Engineer: The target is polyketide synthase PksL from an unclassified Luteibacter: MVDNDQLQASTEAYLERVVLEAFEEADPPLDPADHPFDADTPFRDFGIDSFLVLKILIRLERDFGSLPKTLMFEHTNIQELASYLATEHAEAASWVASEGQVSSTT

The starting nanobody, numbered sequentially along its chain, is: QVQLVETGGGLVQAGGSLRLSCATSGFPISWLAMGWYRQAPGKERELVASIDNKGNTDYADSVKGRFTISRDNAKNTISLEMNSLKPDDTAVYYCNIILGPDVTLDNWGQGTQVTVSS

Analyst: All structures and binding outcomes here are computed predictions, not measurements.

Engineer: True or false: Leu105Val weakens the nanobody's binding.

Analyst: False; predicted binding barely shifts, so Leu105 stays. In CDR3, the shorter valine still touches target Thr70 and Phe73, though not Lys69.

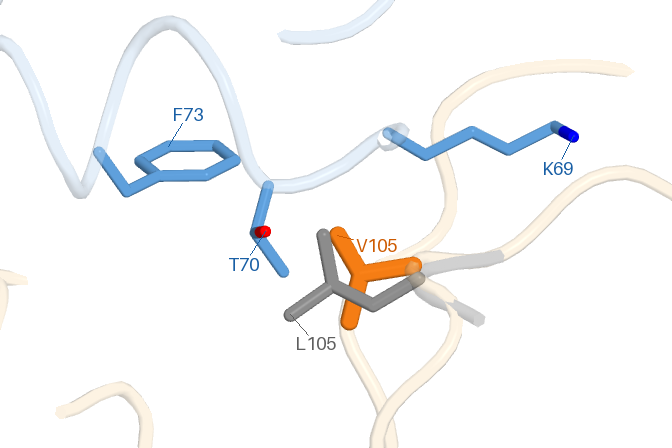
Leu105Val, with the old side chain gray, the new orange, and target Lys69, Thr70 and Phe73 blue. These views use one predicted model apiece and draw its polar contacts as dashes; the text goes by what most predictions agree on, which may be fewer bonds.

Engineer: Should Ser30Asp be avoided?

Analyst: No, it boosts predicted binding and enters the running best. This CDR1 serine has no stable target contact, whereas aspartate forms a salt bridge with target Arg44. Pairing those opposite charges probably explains the gain.

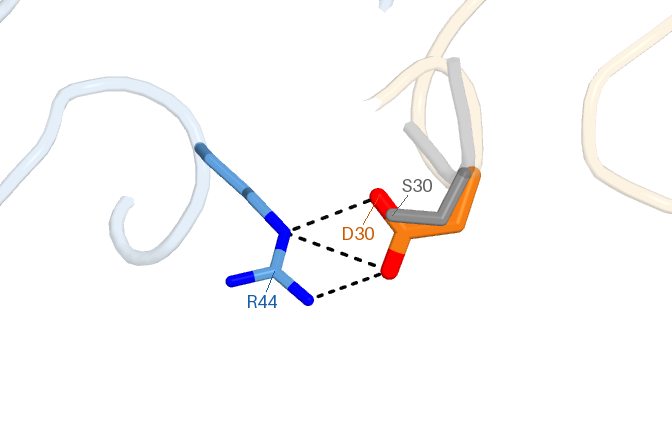
Ser30Asp beside target Arg44.

Engineer: Would Phe27Tyr + Leu99Thr + Leu105Gly + Asn107Ser be worth keeping?

Analyst: No, predicted binding declines sharply, and no reliable pose emerges. In the running best, CDR3's Leu99 lies against target Ser50, Val53, Leu54, Lys69 and Phe73, and binder Phe27 and Leu105 also meet that phenylalanine. Removing both leucines may strip away hydrophobic cover, though no change is isolated.

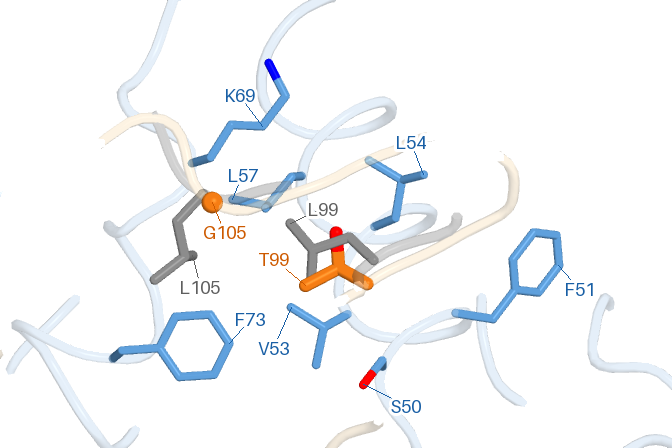
Leu99Thr and Leu105Gly overlaid on the earlier pose, near target Val53, Leu54 and Phe73.

Engineer: Is Leu32Met a gain-of-affinity change?

Analyst: No, here it greatly reduces predicted affinity. Either CDR1 side chain touches target Ser50 and Phe73, but the neighbors shift: binder Leu99 loses target Val53 and Phe73, and binder Pro28 trades target Arg44 for Phe73. Those losses may outweigh new contacts with target Phe51 and Lys69, but the cause is uncertain.

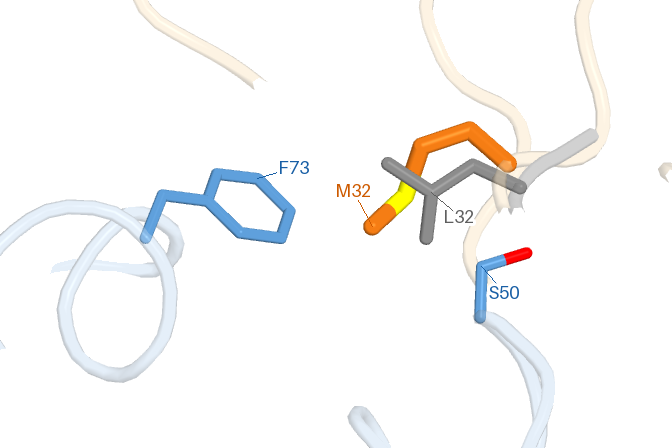
Leu32Met beside target Ser50 and Phe73.

Engineer: True or false: Phe27Tyr + Val103Tyr + Leu105Tyr + Asp106Gln weakens binding.

Analyst: True, modelled binding becomes far weaker, with no dependable placement. Beforehand, CDR3's Val103 rests on target Leu54 and Lys69, and binder Asp106 hydrogen-bonds to that lysine's backbone. The bulky tyrosines might crowd this region.

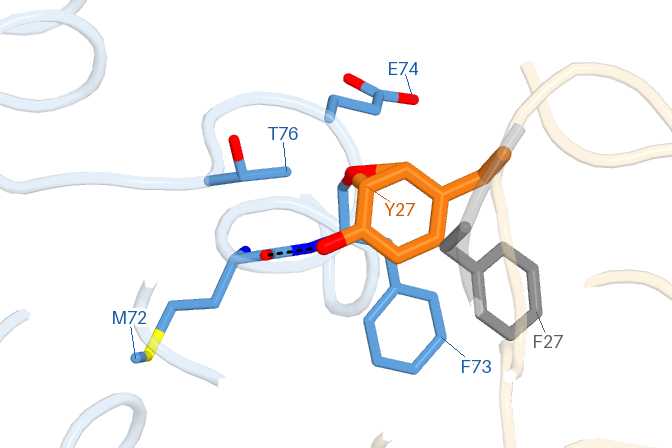
Phe27Tyr near target Met72, Phe73, Glu74 and Thr76.

Engineer: With Asp30 in the binder, should Leu105Val be avoided?

Analyst: Not necessarily; it is predicted to be neutral, and the running best stands. Valine keeps target Thr70 and Phe73 and adds Lys69, which also gains a salt bridge to binder Asp106. Meanwhile, binder Leu32 and Leu99 lose target Ser50 and Val53, respectively.

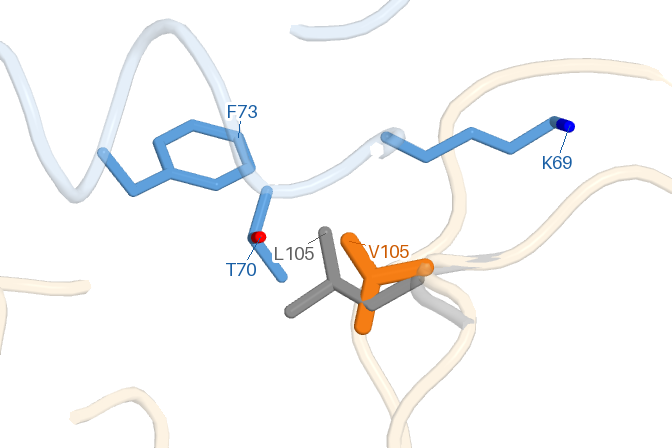
Leu105Val beside target Lys69, Thr70 and Phe73.

Engineer: Would Pro28Ser + Leu32Val + Leu99Ala + Gly100Leu be worth adopting?

Analyst: No, predicted binding falls steeply, and the nanobody sits differently. Its residue 28 loses target Arg44, its residue 32 moves to target Leu54, and its small Ala99 reaches only target Ser50 and Val53. The new Leu100 finds target Phe43, Val53 and Met72, apparently without compensating.

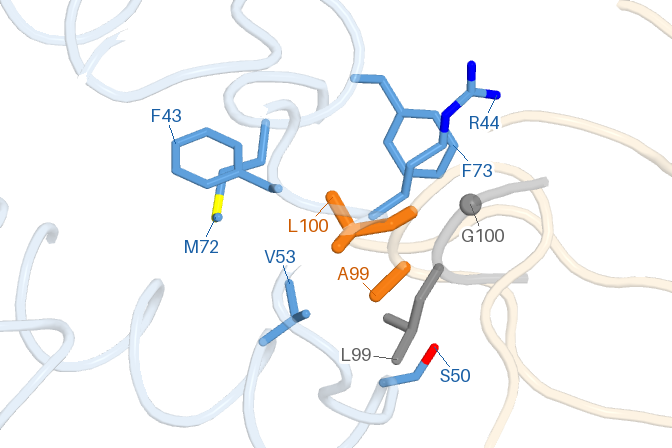
Leu99Ala and Gly100Leu near target Phe43, Ser50, Val53 and Met72, with the old binder overlaid on the new pose.

Engineer: Does Trp31Glu raise affinity?

Analyst: No, computed affinity drops greatly, leaving no trustworthy pose. This CDR1 tryptophan spans target Phe43, Arg44, Ile48, Val53 and Phe73. A charged glutamate probably cannot replace a broad ring on that largely hydrophobic patch, even with an arginine nearby.

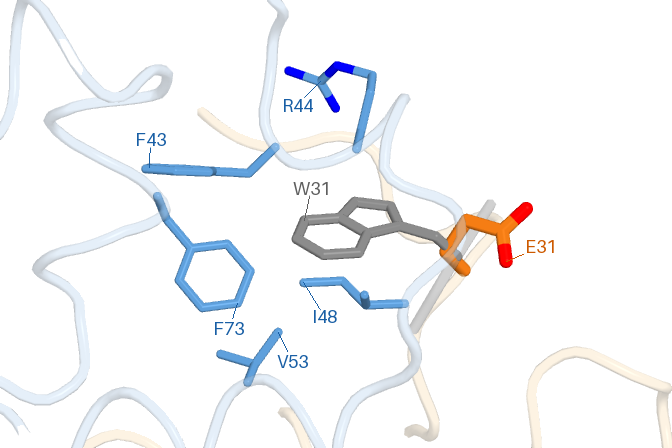
Trp31Glu among target Phe43, Arg44, Ile48, Val53 and Phe73.

Engineer: True or false: Asp30Gln + Ile97Val + Ile98His + Leu99Phe makes a weaker binder.

Analyst: True, predicted binding weakens. Neutral Gln30 loses the salt bridge to target Arg44. In CDR3, Val97 only grazes target Phe73, and His98 loses the backbone hydrogen bond to target Ser50. Binder Phe99 keeps leucine's partners, so the other losses look likelier causes.

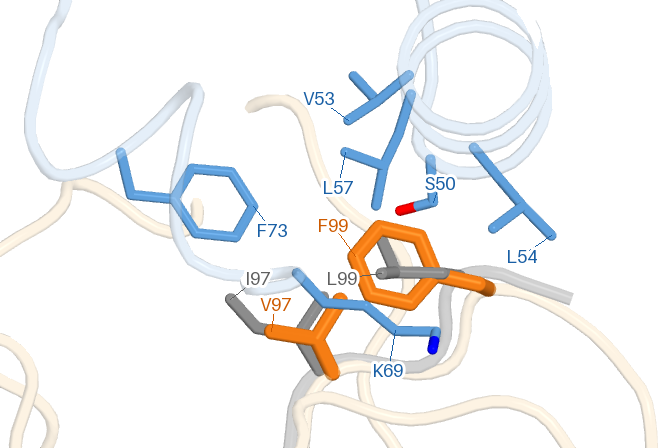
Leu99Phe and Ile97Val near target Ser50, Val53, Leu54 and Phe73.

Engineer: Should Asp30Leu + Leu99Ile + Gly100Tyr + Leu105Tyr be avoided?

Analyst: Yes, predicted binding drops heavily, and the pose is unresolved. Leucine cannot form the salt bridge with target Arg44, and tyrosine adds bulk where binder Gly100 just brushes target Leu54. Either could contribute.

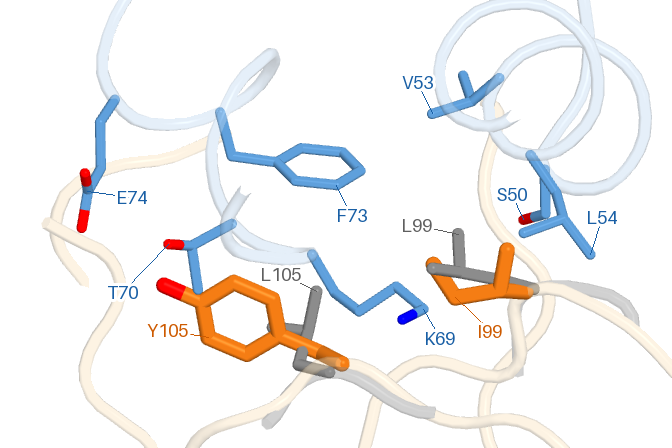
Leu99Ile and Leu105Tyr overlaid on the earlier pose, near target Leu54, Lys69, Thr70 and Phe73.

Engineer: If Phe27Trp were adopted, would it be worth keeping?

Analyst: No, modelled binding declines. Both rings meet target Phe73 from CDR1, and binder Asp106 even gains a salt bridge with target Lys69. The contacts don't explain the decline.

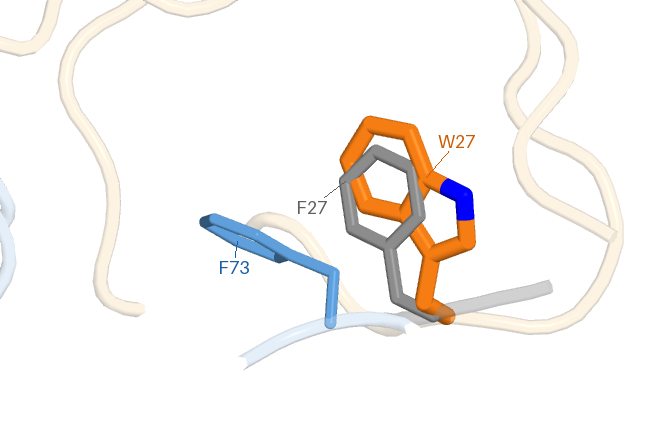
Phe27Trp beside target Phe73.

Engineer: Is Ala33Gly a gain-of-affinity change?

Analyst: No, it reduces predicted affinity. This CDR1 position keeps its backbone hydrogen bond to target Ser50. Glycine's extra flexibility may make the loop costlier to hold in place.

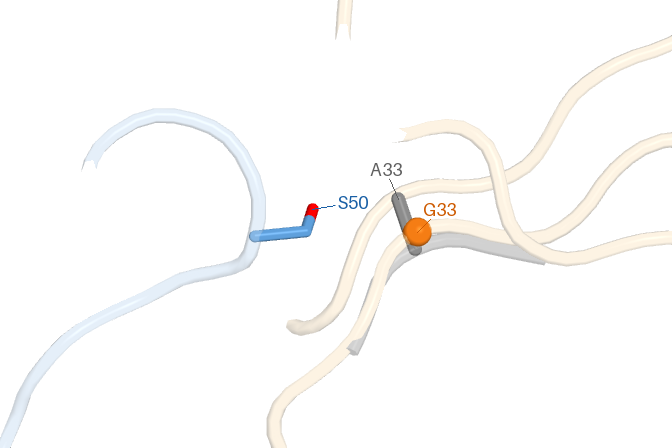
Ala33Gly beside target Ser50.

Engineer: True or false: Val103Lys weakens binding.

Analyst: True, it is predicted to be weaker. Valine touches target Leu54 and Lys69, while lysine keeps only Leu54. Placing a positive charge beside the target's own lysine is plausibly unfavorable.

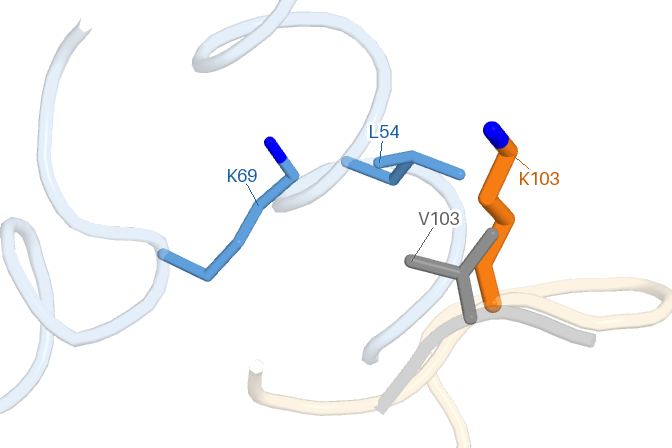
Val103Lys beside target Leu54 and Lys69.

Engineer: Should Pro28Leu + Ala33Arg + Thr104Ser + Asp106Asn be avoided?

Analyst: Yes, computed binding drops. Binder positions 28 and 33 keep their partners, and 104 stays peripheral. However, Asn106 loses the hydrogen bond to target Lys69's backbone, and binder Leu99 leaves target Val53. Both losses may matter.

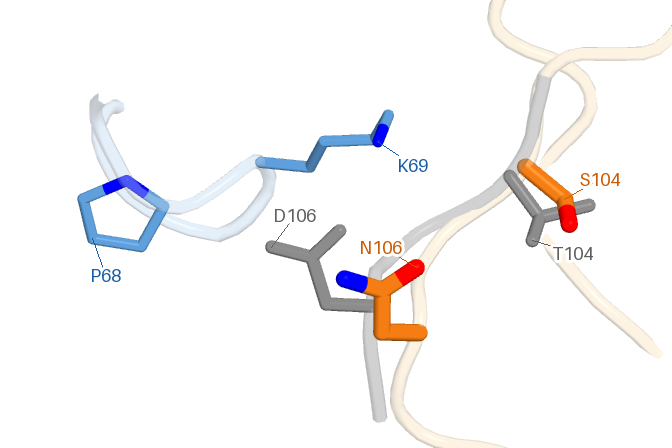
Asp106Asn and Thr104Ser near target Pro68 and Lys69.

Engineer: Would Leu32Met + Ala33Ser + Ile98Met + Leu105Val be worth keeping?

Analyst: Yes, predicted binding improves, and all four join Asp30 in the running best. Met32 adds target Asp49 to its contacts, Val105 adds target Lys69, and Ser33 and Met98 preserve the backbone hydrogen bonds to target Ser50.

Alone, Leu32Met is strongly unfavorable and Leu105Val neutral, so the benefit seems to depend on context. Binder Leu99 again loses target Val53 and Phe73, so that loss cannot by itself explain the earlier Leu32Met result.

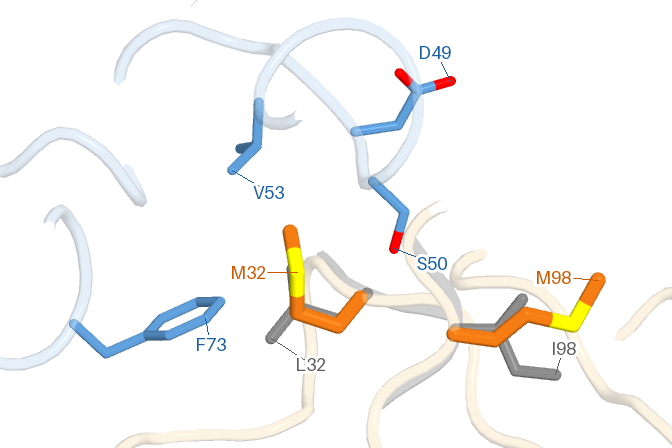
Leu32Met and Ile98Met near target Asp49, Ser50, Val53 and Phe73.

Engineer: Does Asp30Ala + Leu99Phe + Gly100Arg + Val103Ser raise affinity?

Analyst: No, this variant has far lower predicted affinity and no credible pose. Alanine removes the charge facing target Arg44, serine offers target Leu54 less hydrophobic surface, and arginine might repel target Lys69. Their effects cannot be separated.

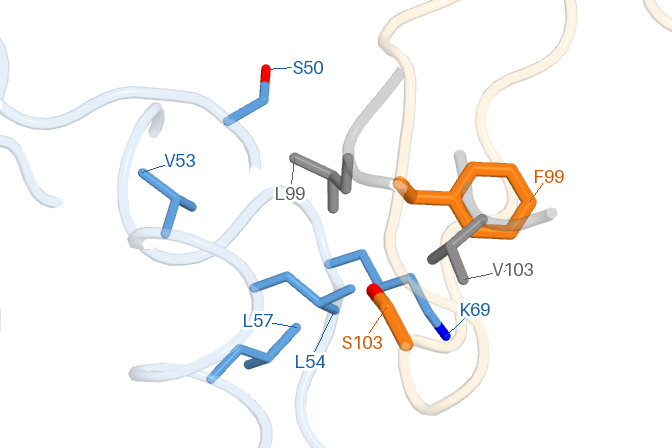
Leu99Phe and Val103Ser overlaid on the earlier pose, near target Ser50, Leu54 and Lys69.

Engineer: True or false: Pro28Tyr makes a weaker binder.

Analyst: False, it is predicted to bind more strongly and becomes the running best. Both CDR1 residues contact target Arg44, but an aromatic ring may offer a broader face and a cation–pi interaction. The gain comes despite binder Val105 losing target Phe73.

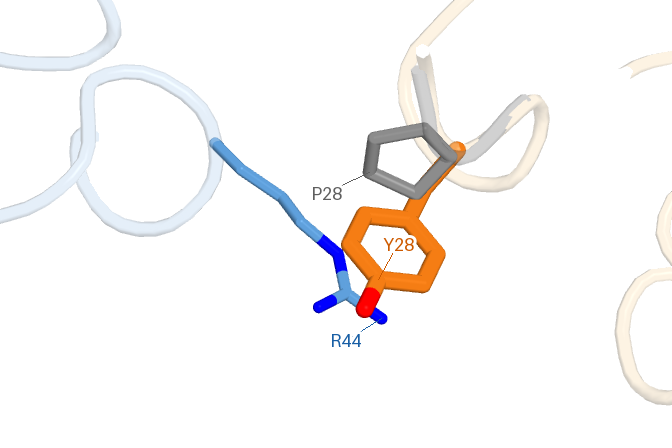
Pro28Tyr beside target Arg44.

Engineer: Which design is best overall?

Analyst: Pro28Tyr + Ser30Asp + Leu32Met + Ala33Ser + Ile98Met + Leu105Val, with a confidently modelled interface and far better predicted binding than the start: QVQLVETGGGLVQAGGSLRLSCATSGFYIDWMSMGWYRQAPGKERELVASIDNKGNTDYADSVKGRFTISRDNAKNTISLEMNSLKPDDTAVYYCNIMLGPDVTVDNWGQGTQVTVSS

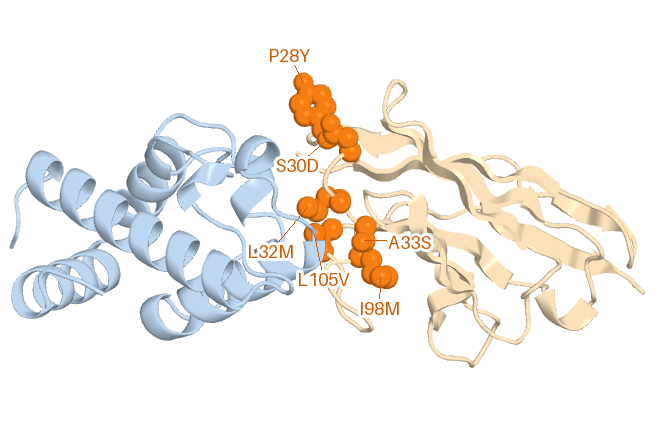
The final complex, with the target pale blue, the binder pale orange, and side chains differing from the start as orange spheres.

Engineer: What does this target want from a binder?

Analyst: In CDR1, the predictions favor an acidic Asp30 and an aromatic Tyr28 at target Arg44, with the binder's Trp31 covering the adjoining hydrophobic patch. Binder Phe27, Met32 and Ile97 give target Phe73 nonpolar partners, while binder positions 33 and 98 make backbone hydrogen bonds to target Ser50. In CDR3, aliphatic Leu99, Val103 and Val105 suit the surface around target Leu54, Lys69 and Thr70.

The predictions disfavor a binder with glutamate at 31, tryptophan at 27, glycine at 33 or lysine at 103, as well as the combinations that replace its Asp30 or Leu99. Its Met32 is favored only alongside the changes that accompany it.